An arginine sits on a loop of our target, a DUF3597 domain-containing protein from Verrucomicrobiae, offering a binder both a charged tip and a long hydrocarbon stem. Facing it is a helical minibinder of 92 residues. Every structure here, and every gain, loss or tie, is a computational estimate rather than a measurement.

Target: MSKFSQLMGRISGKTEEAVAEDSTSPVADMDVAARLTALAGENTEELDWKRSIVDLLKLVGMDTSYGARKELALELGYLQAEIDSKGSAEMNLWLHGEVLKKLVENGATVPAELLG

Starting binder: SELEDFAREIVEKIVEEVMEDAPGVSKSFVEKLKEKFVERLKKELKLLERIAEEDEGMSERLYRLRRREAISDVKDEIKEEVKEYVEKNQSN

Structure prediction before any mutation:
């Protein structure tokens, strides 16, 4: 299962098995901002998922390591050449925006101000 | 420049720390590694400074957080490159 599909499942609360068997998007018709806000409210850390991809991944219980973020970025279309020539700050800004865009493409509702 | 001097100090500290766990790596590789990551970190810090100057919502706190994240990720990248080098050049 792709890392982005895992992310969608984690946001929705579905298991990996359920996500793999369902051809419908796990986040279809979901208010993702409301869902992530609720998760943030349950968290003991103040995670800024609206501005930080690291915090977003942490909030949904995914691997936040640099390697894991690189794999997700490559999966979503970031180039290895950009990883080799640019630093993680540029990758993270791109990745955060791209994840939100992909969630919307998969049927989620995300406030326009977050889509930059 | 101040930004280059700052980036060099950070990268050199990171490389020293990483090399404590990986003795025997060639001096040529270490110097190439340092120069590569000094340039990268300098570019990243420039980017973050431009964003902080231009982004109405970026607080000083958020800027410092992103800078710490960038430095931590440079350390992880350096560790990965050293690990790959050692694995490829290690005698069995």
């Amino acid at each position: 299962m792709s890392k982005f599909s895992q992310l969608m499942g984690r946001i929705s609360g579905k298991t990996e098995e359920a996500v793999a068997e369902d051809s419908t998007s796990p986040v279809a018709d979901m208010d993702v901002a409301a869902r992530l806000t609720a998760l943030a409210g349950e968290n003991t850390e103040e995670l800024d998922w609206k501005r930080s991809i690291v915090d977003l991944l942490k909030l949904v219980g995914m691997d936040t390591s640099y390697g894991a973020r690189k794999e997700l970025a490559l999966e979503l279309g970031y180039l290895q050449a950009e990883i080799d020539s640019k630093g993680s700050a540029e990758m993270n800004l791109w990745l955060h925006g791209e994840v939100l865009k992909k969630l919307v493409e998969n049927g989620a509702t995300v406030p326009a101000e977050l889509l930059g | 420049s101040e930004l280059e001097d700052f980036a060099r100090e950070i990268v050199e500290k990171i490389v020293e720390e990483v090399m404590e766990d990986a003795p025997g790596v060639s001096k040529s590789f270490v110097e190439k590694l340092k120069e590569k990551f000094v340039e990268r970190l300098k570019k990243e810090l420039k980017l973050l400074e431009r964003i902080a100057e231009e982004d109405e919502g970026m607080s000083e706190r958020l800027y410092r957080l992103r800078r710490r994240e960038a430095i931590s990720d440079v350390k992880d990248e350096i560790k990965e490159e050293v690990k790959e080098y050692v694995e490829k050049n290690q005698s069995n």

That arginine, the target's Arg51, starts in a salt bridge with Asp55 on a binder loop. The binder's second helix lies along target residues Ile83 to Glu90, while its third runs past target Arg51, Asp55, Tyr66 and Arg69. Each trial makes one change to the parent, the best binder so far, and is judged against it.

What does p.Arg61Thr do in the third helix?

Result: It is predicted to destabilize the complex severely. Binder Arg61 only grazes target Glu46, yet with threonine the binder cannot be placed reliably. A long, positive side chain near that acid may matter more than the light contact suggests.

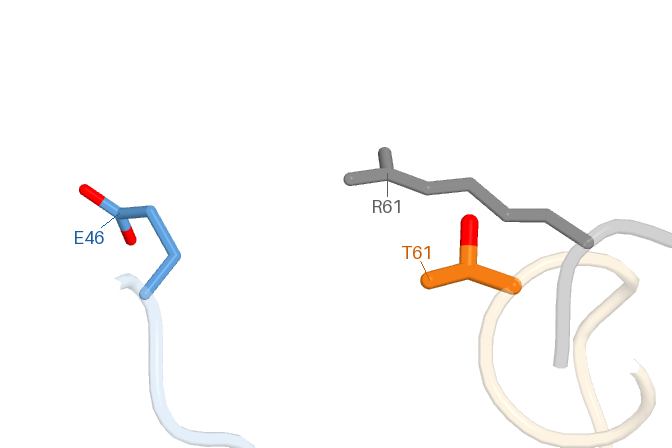
The p.Arg61Thr change near target Glu46, with the old side chain in gray, the new one in orange and the target in blue. These views use one predicted model apiece and draw its polar contacts as dashes; the text goes by what most predictions agree on, which may be fewer bonds.

How does p.Leu47Ile fare in the second helix?

Result: It underperforms in silico. Binder Leu47 rests against target Glu90, whereas the isoleucine variant has no dependable bound arrangement. Branching closer to the backbone may suit this helical position less well.

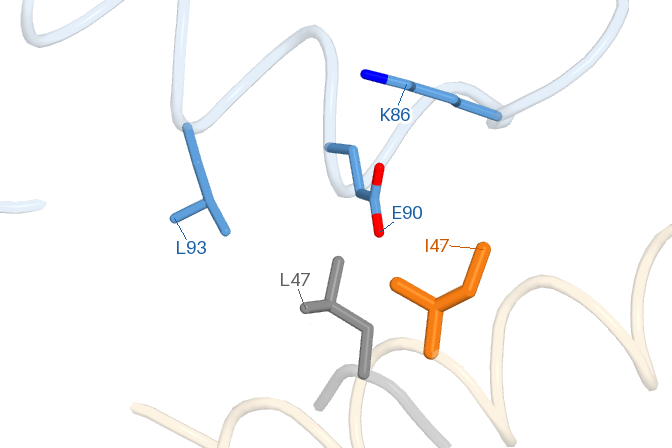
The p.Leu47Ile change with target Lys86, Glu90 and Leu93.

What happens with p.Leu65Lys, in the third helix?

Result: The change is predicted to stabilize the complex and is carried forward. Leucine has no lasting contact with the target, but lysine lies against target Asp55 and forms a salt bridge, the likely source of the gain. Binder Arg40 also picks up contact with target Gly87.

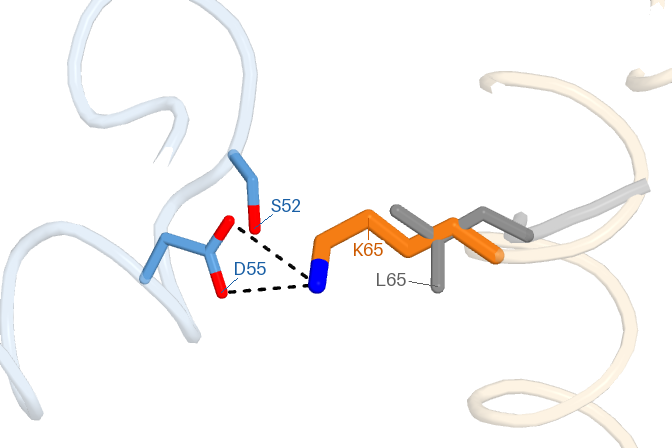
The p.Leu65Lys change beside target Ser52 and Asp55.

And p.Lys65Tyr at the same position?

Result: This variant is far less likely to bind, by the model. Tyrosine touches target Ser52 and hydrogen-bonds to target Asp55, but cannot pair charges with it. The salt bridge between binder Asp55 and target Arg51 also disappears, so lost electrostatic attraction is a plausible cause.

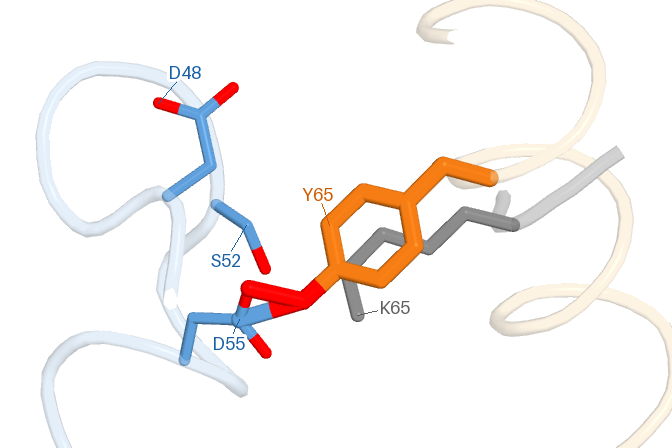
The p.Lys65Tyr change with target Asp48, Ser52 and Asp55.

Farther along the third helix, what comes of p.Glu77Phe?

Result: It underperforms badly in silico. Binder Glu77 leans on target Tyr66 and hydrogen-bonds to it. A phenylalanine side chain cannot make that bond, though the variant's placement is too uncertain to show what happens instead.

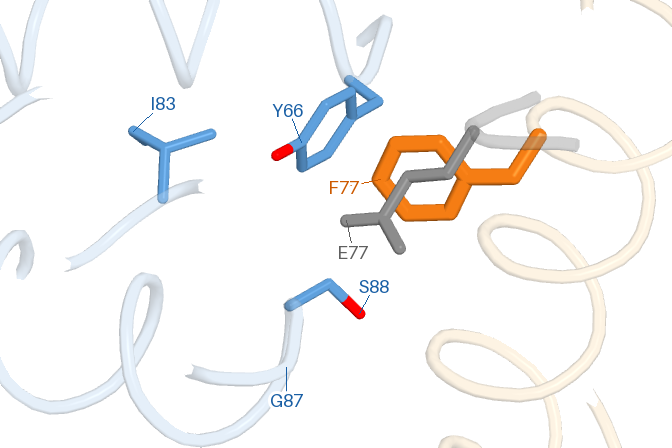
The p.Glu77Phe change with target Tyr66, Ile83 and Ser88.

What is the effect of p.Glu69Ala, midway along that helix?

Result: The model rates binding as less likely. Binder Glu69 touches target Val54 but sits near the like charge of target Asp55. Alanine removes that repulsion, yet gives up the valine contact and merely brushes target Ser88, apparently a poor trade.

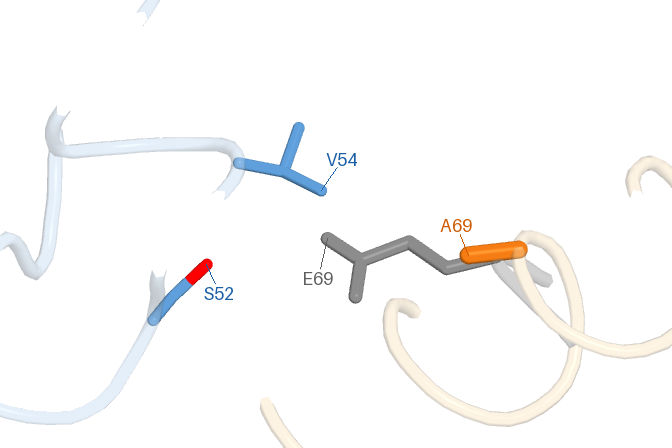
The p.Glu69Ala change near target Ser52 and Val54.

What about p.Glu69Gln?

Result: It outperforms the parent in silico and replaces it. Glutamine keeps the contact with target Val54 while shedding the charge, which suggests that glutamate's length is useful and its charge a burden. The gain comes even though binder Glu77 loses its hydrogen bond to target Tyr66 and binder Glu44 now sits near another acid, target Glu90.

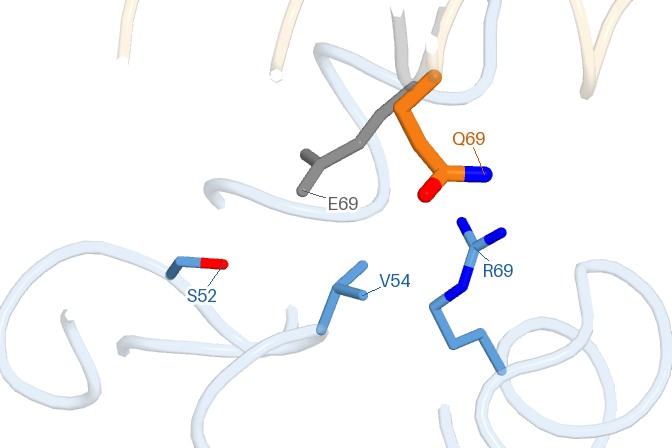
The p.Glu69Gln change with target Ser52, Val54 and Arg69.

How does the third helix take p.Asp76Tyr?

Result: A large destabilization of the complex is predicted. Binder Asp76 sits against target Tyr66. Two tyrosines could in principle stack, but the model finds no trustworthy way to seat this variant.

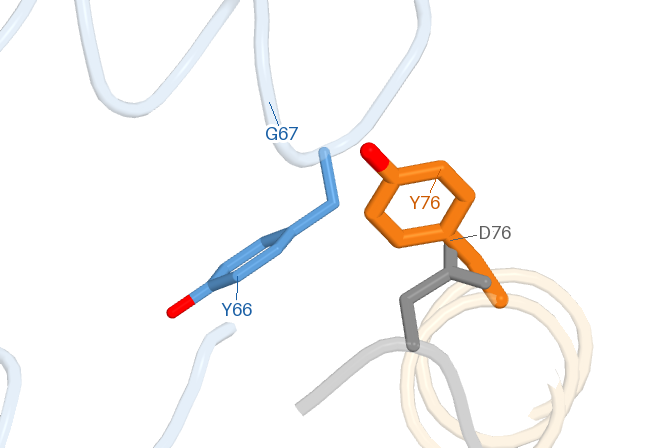
The p.Asp76Tyr change beside target Tyr66 and Gly67.

What does a different ring, p.Asp76Trp, do there?

Result: It also underperforms by a wide margin in silico. Aspartate's contact with target Tyr66 again gives way to an uncertain placement. Both rings may be too bulky, or the negative charge may be missed.

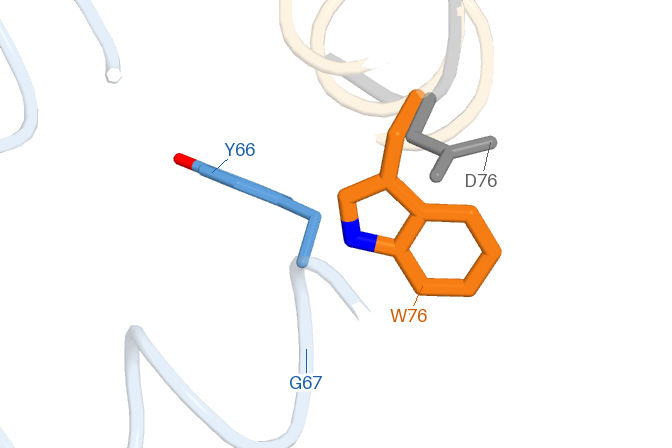
The p.Asp76Trp variant laid onto the parent's pose, with target Tyr66 and Gly67.

Near the start of the third helix, what follows from p.Leu62Tyr?

Result: Binding becomes much less likely, by the model. Binder Leu62 lies against target Arg51, while tyrosine meets target Asp48 instead. Leaving the arginine probably costs more than is recovered when binder Glu77 regains its hydrogen bond to target Tyr66.

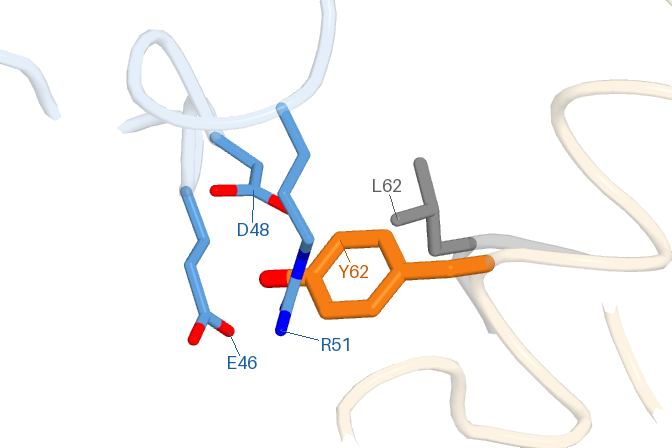
The p.Leu62Tyr change with target Glu46, Asp48 and Arg51.

Back in the second helix, how does p.Arg40Asn perform?

Result: It is predicted to destabilize the complex greatly. Binder Arg40 hydrogen-bonds to the backbone of target Asp84 and lies along Lys86 and Gly87. Asparagine only skims this loop, presumably for lack of reach. Elsewhere, binder Ile51 loses touch with target Leu93, while binder Glu77 gains a hydrogen bond to the backbone of target Ser88.

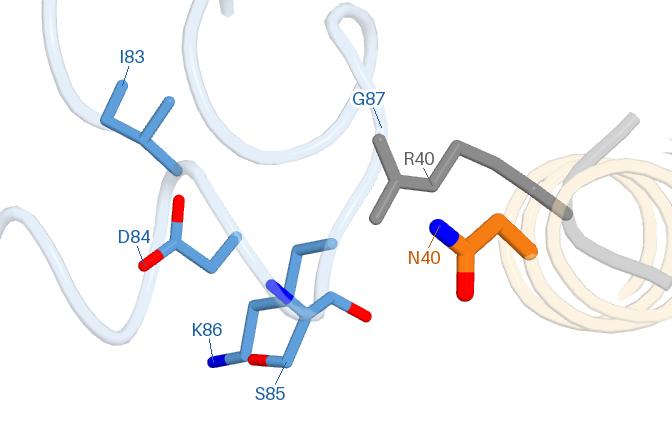
The p.Arg40Asn change along target residues Ile83 to Gly87.

Where does p.Glu77Tyr leave the design?

Result: It ties with the parent in silico and is not kept. Tyrosine contacts target Tyr66, as glutamate does. Binder Arg61 gains a hydrogen bond to the backbone of target Glu46, and binder Gln69 meets target Arg69, without net benefit. The hydroxyl might explain why tyrosine is tolerated where phenylalanine is not, but the two trials have different parents.

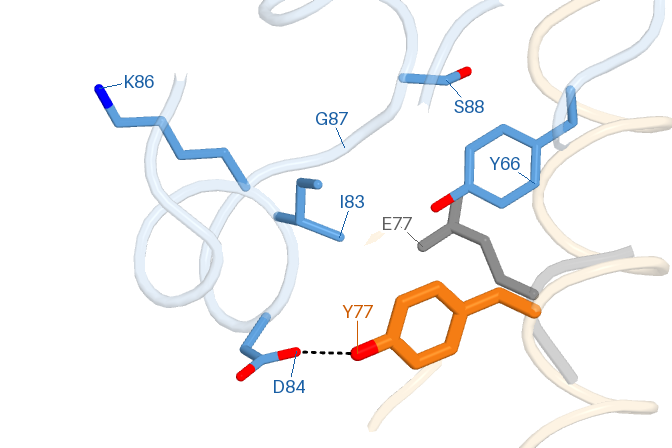
The p.Glu77Tyr change with target Tyr66, Ile83 and Ser88.

What happens when p.Glu44Gly removes a side chain from the second helix?

Result: The variant is about as likely to bind, by the model, and the parent stays. Binder Glu44 touches target Gly87 and hydrogen-bonds to the backbone of target Ser88 and Ala89, whereas glycine scarcely reaches Ala89. Binder Leu48, Ile51 and Leu62 lose contacts too. New interactions, including a salt bridge from binder Arg66 to target Asp48, may compensate.

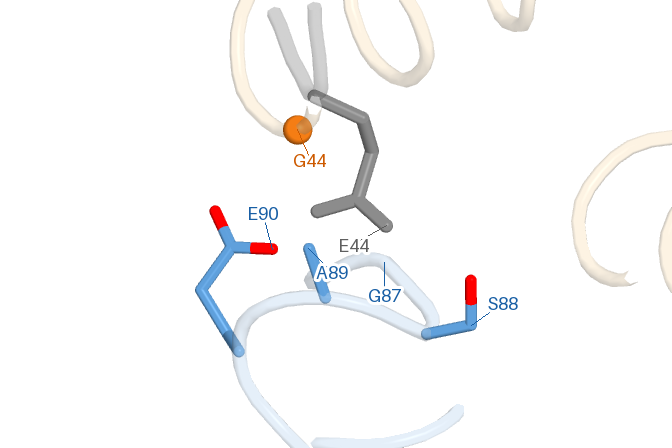
The p.Glu44Gly change beside target residues Gly87 to Glu90.

Next door, what does p.Lys43Trp bring?

Result: It underperforms the parent in silico. Binder Lys43 makes glancing contact with target Glu90, and tryptophan finds no steady partner. Binder Glu44 is no longer close to that acid, which ought to help, so the contacts do not readily explain the decline.

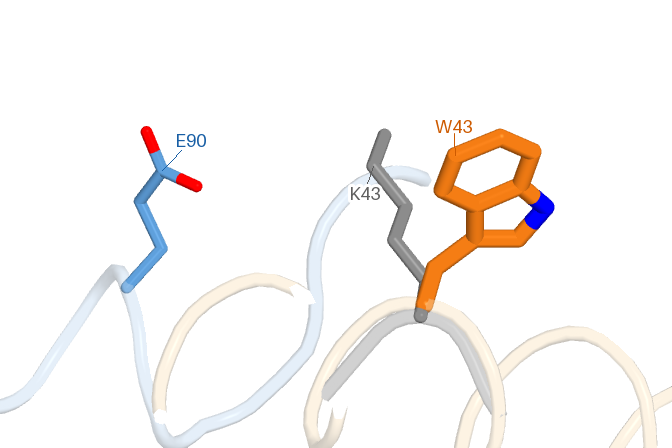
The p.Lys43Trp change near target Glu90.

How does p.Ile51Leu compare, later in the second helix?

Result: The predicted stability of the complex is essentially unchanged, so isoleucine stays. Both side chains nestle against target Leu93, which seems to accept either shape.

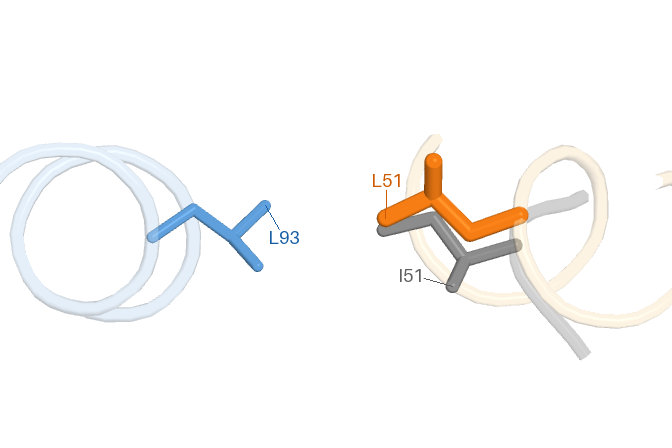
The p.Ile51Leu change beside target Leu93.

In the loop between the second and third helices, what does p.Met58Ile do?

Result: It is predicted to stabilize the complex and is kept. Methionine hardly reaches target Arg51, while isoleucine settles against it. That closer fit probably outweighs the lost contact between binder Ile51 and target Leu93.

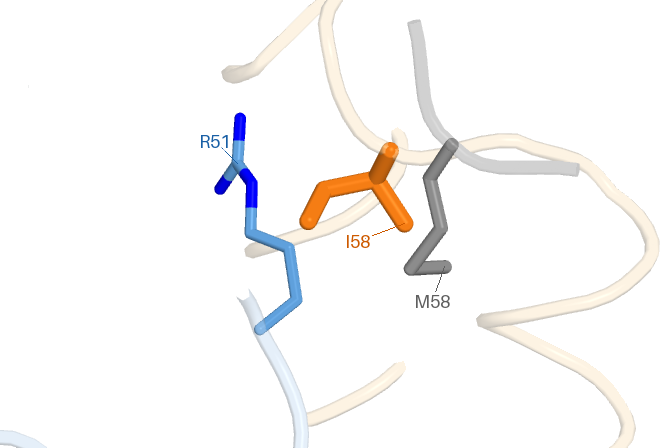
The p.Met58Ile change beside target Arg51.

The best design overall carries p.Met58Ile + p.Leu65Lys + p.Glu69Gln. It far outperforms the starting binder in silico, and its interface is predicted with confidence.

Final binder: SELEDFAREIVEKIVEEVMEDAPGVSKSFVEKLKEKFVERLKKELKLLERIAEEDEGISERLYRKRRRQAISDVKDEIKEEVKEYVEKNQSN

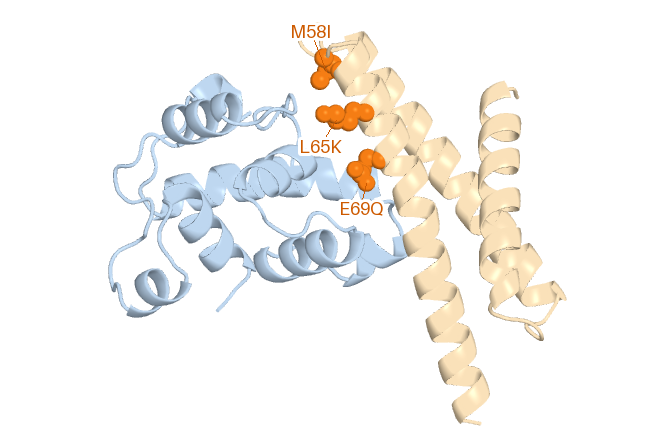
The whole final complex, with the target in pale blue, the binder in pale orange and the side chains that differ from the start as orange spheres.

So what does this target want? Around its Arg51, the predictions favor aliphatic side chains at binder positions 58 and 62, alongside the salt bridge from binder Asp55. They favor long, positive residues opposite its acids: binder Arg61 for target Glu46, and binder Lys65 for target Asp55. Binder position 69 does best with a neutral side chain long enough to reach target Val54.

Across the rest of the site, the predictions favor keeping binder Arg40 against the target backbone at Asp84 and Lys86, and binder Lys43 and Leu47 near target Glu90. The binder's acidic Asp73, Asp76, Glu77 and Glu80 surround target Tyr66, with the first and last bridging to target Arg69 and Lys70, respectively. Binder positions 44 and 51 show some latitude.

The changes to avoid, by the model, are shortening the side chains at binder positions 40, 61 and 69, and adding aromatic rings. Tyrosine at binder position 77 is tolerated, but no ring tried here improves predicted binding.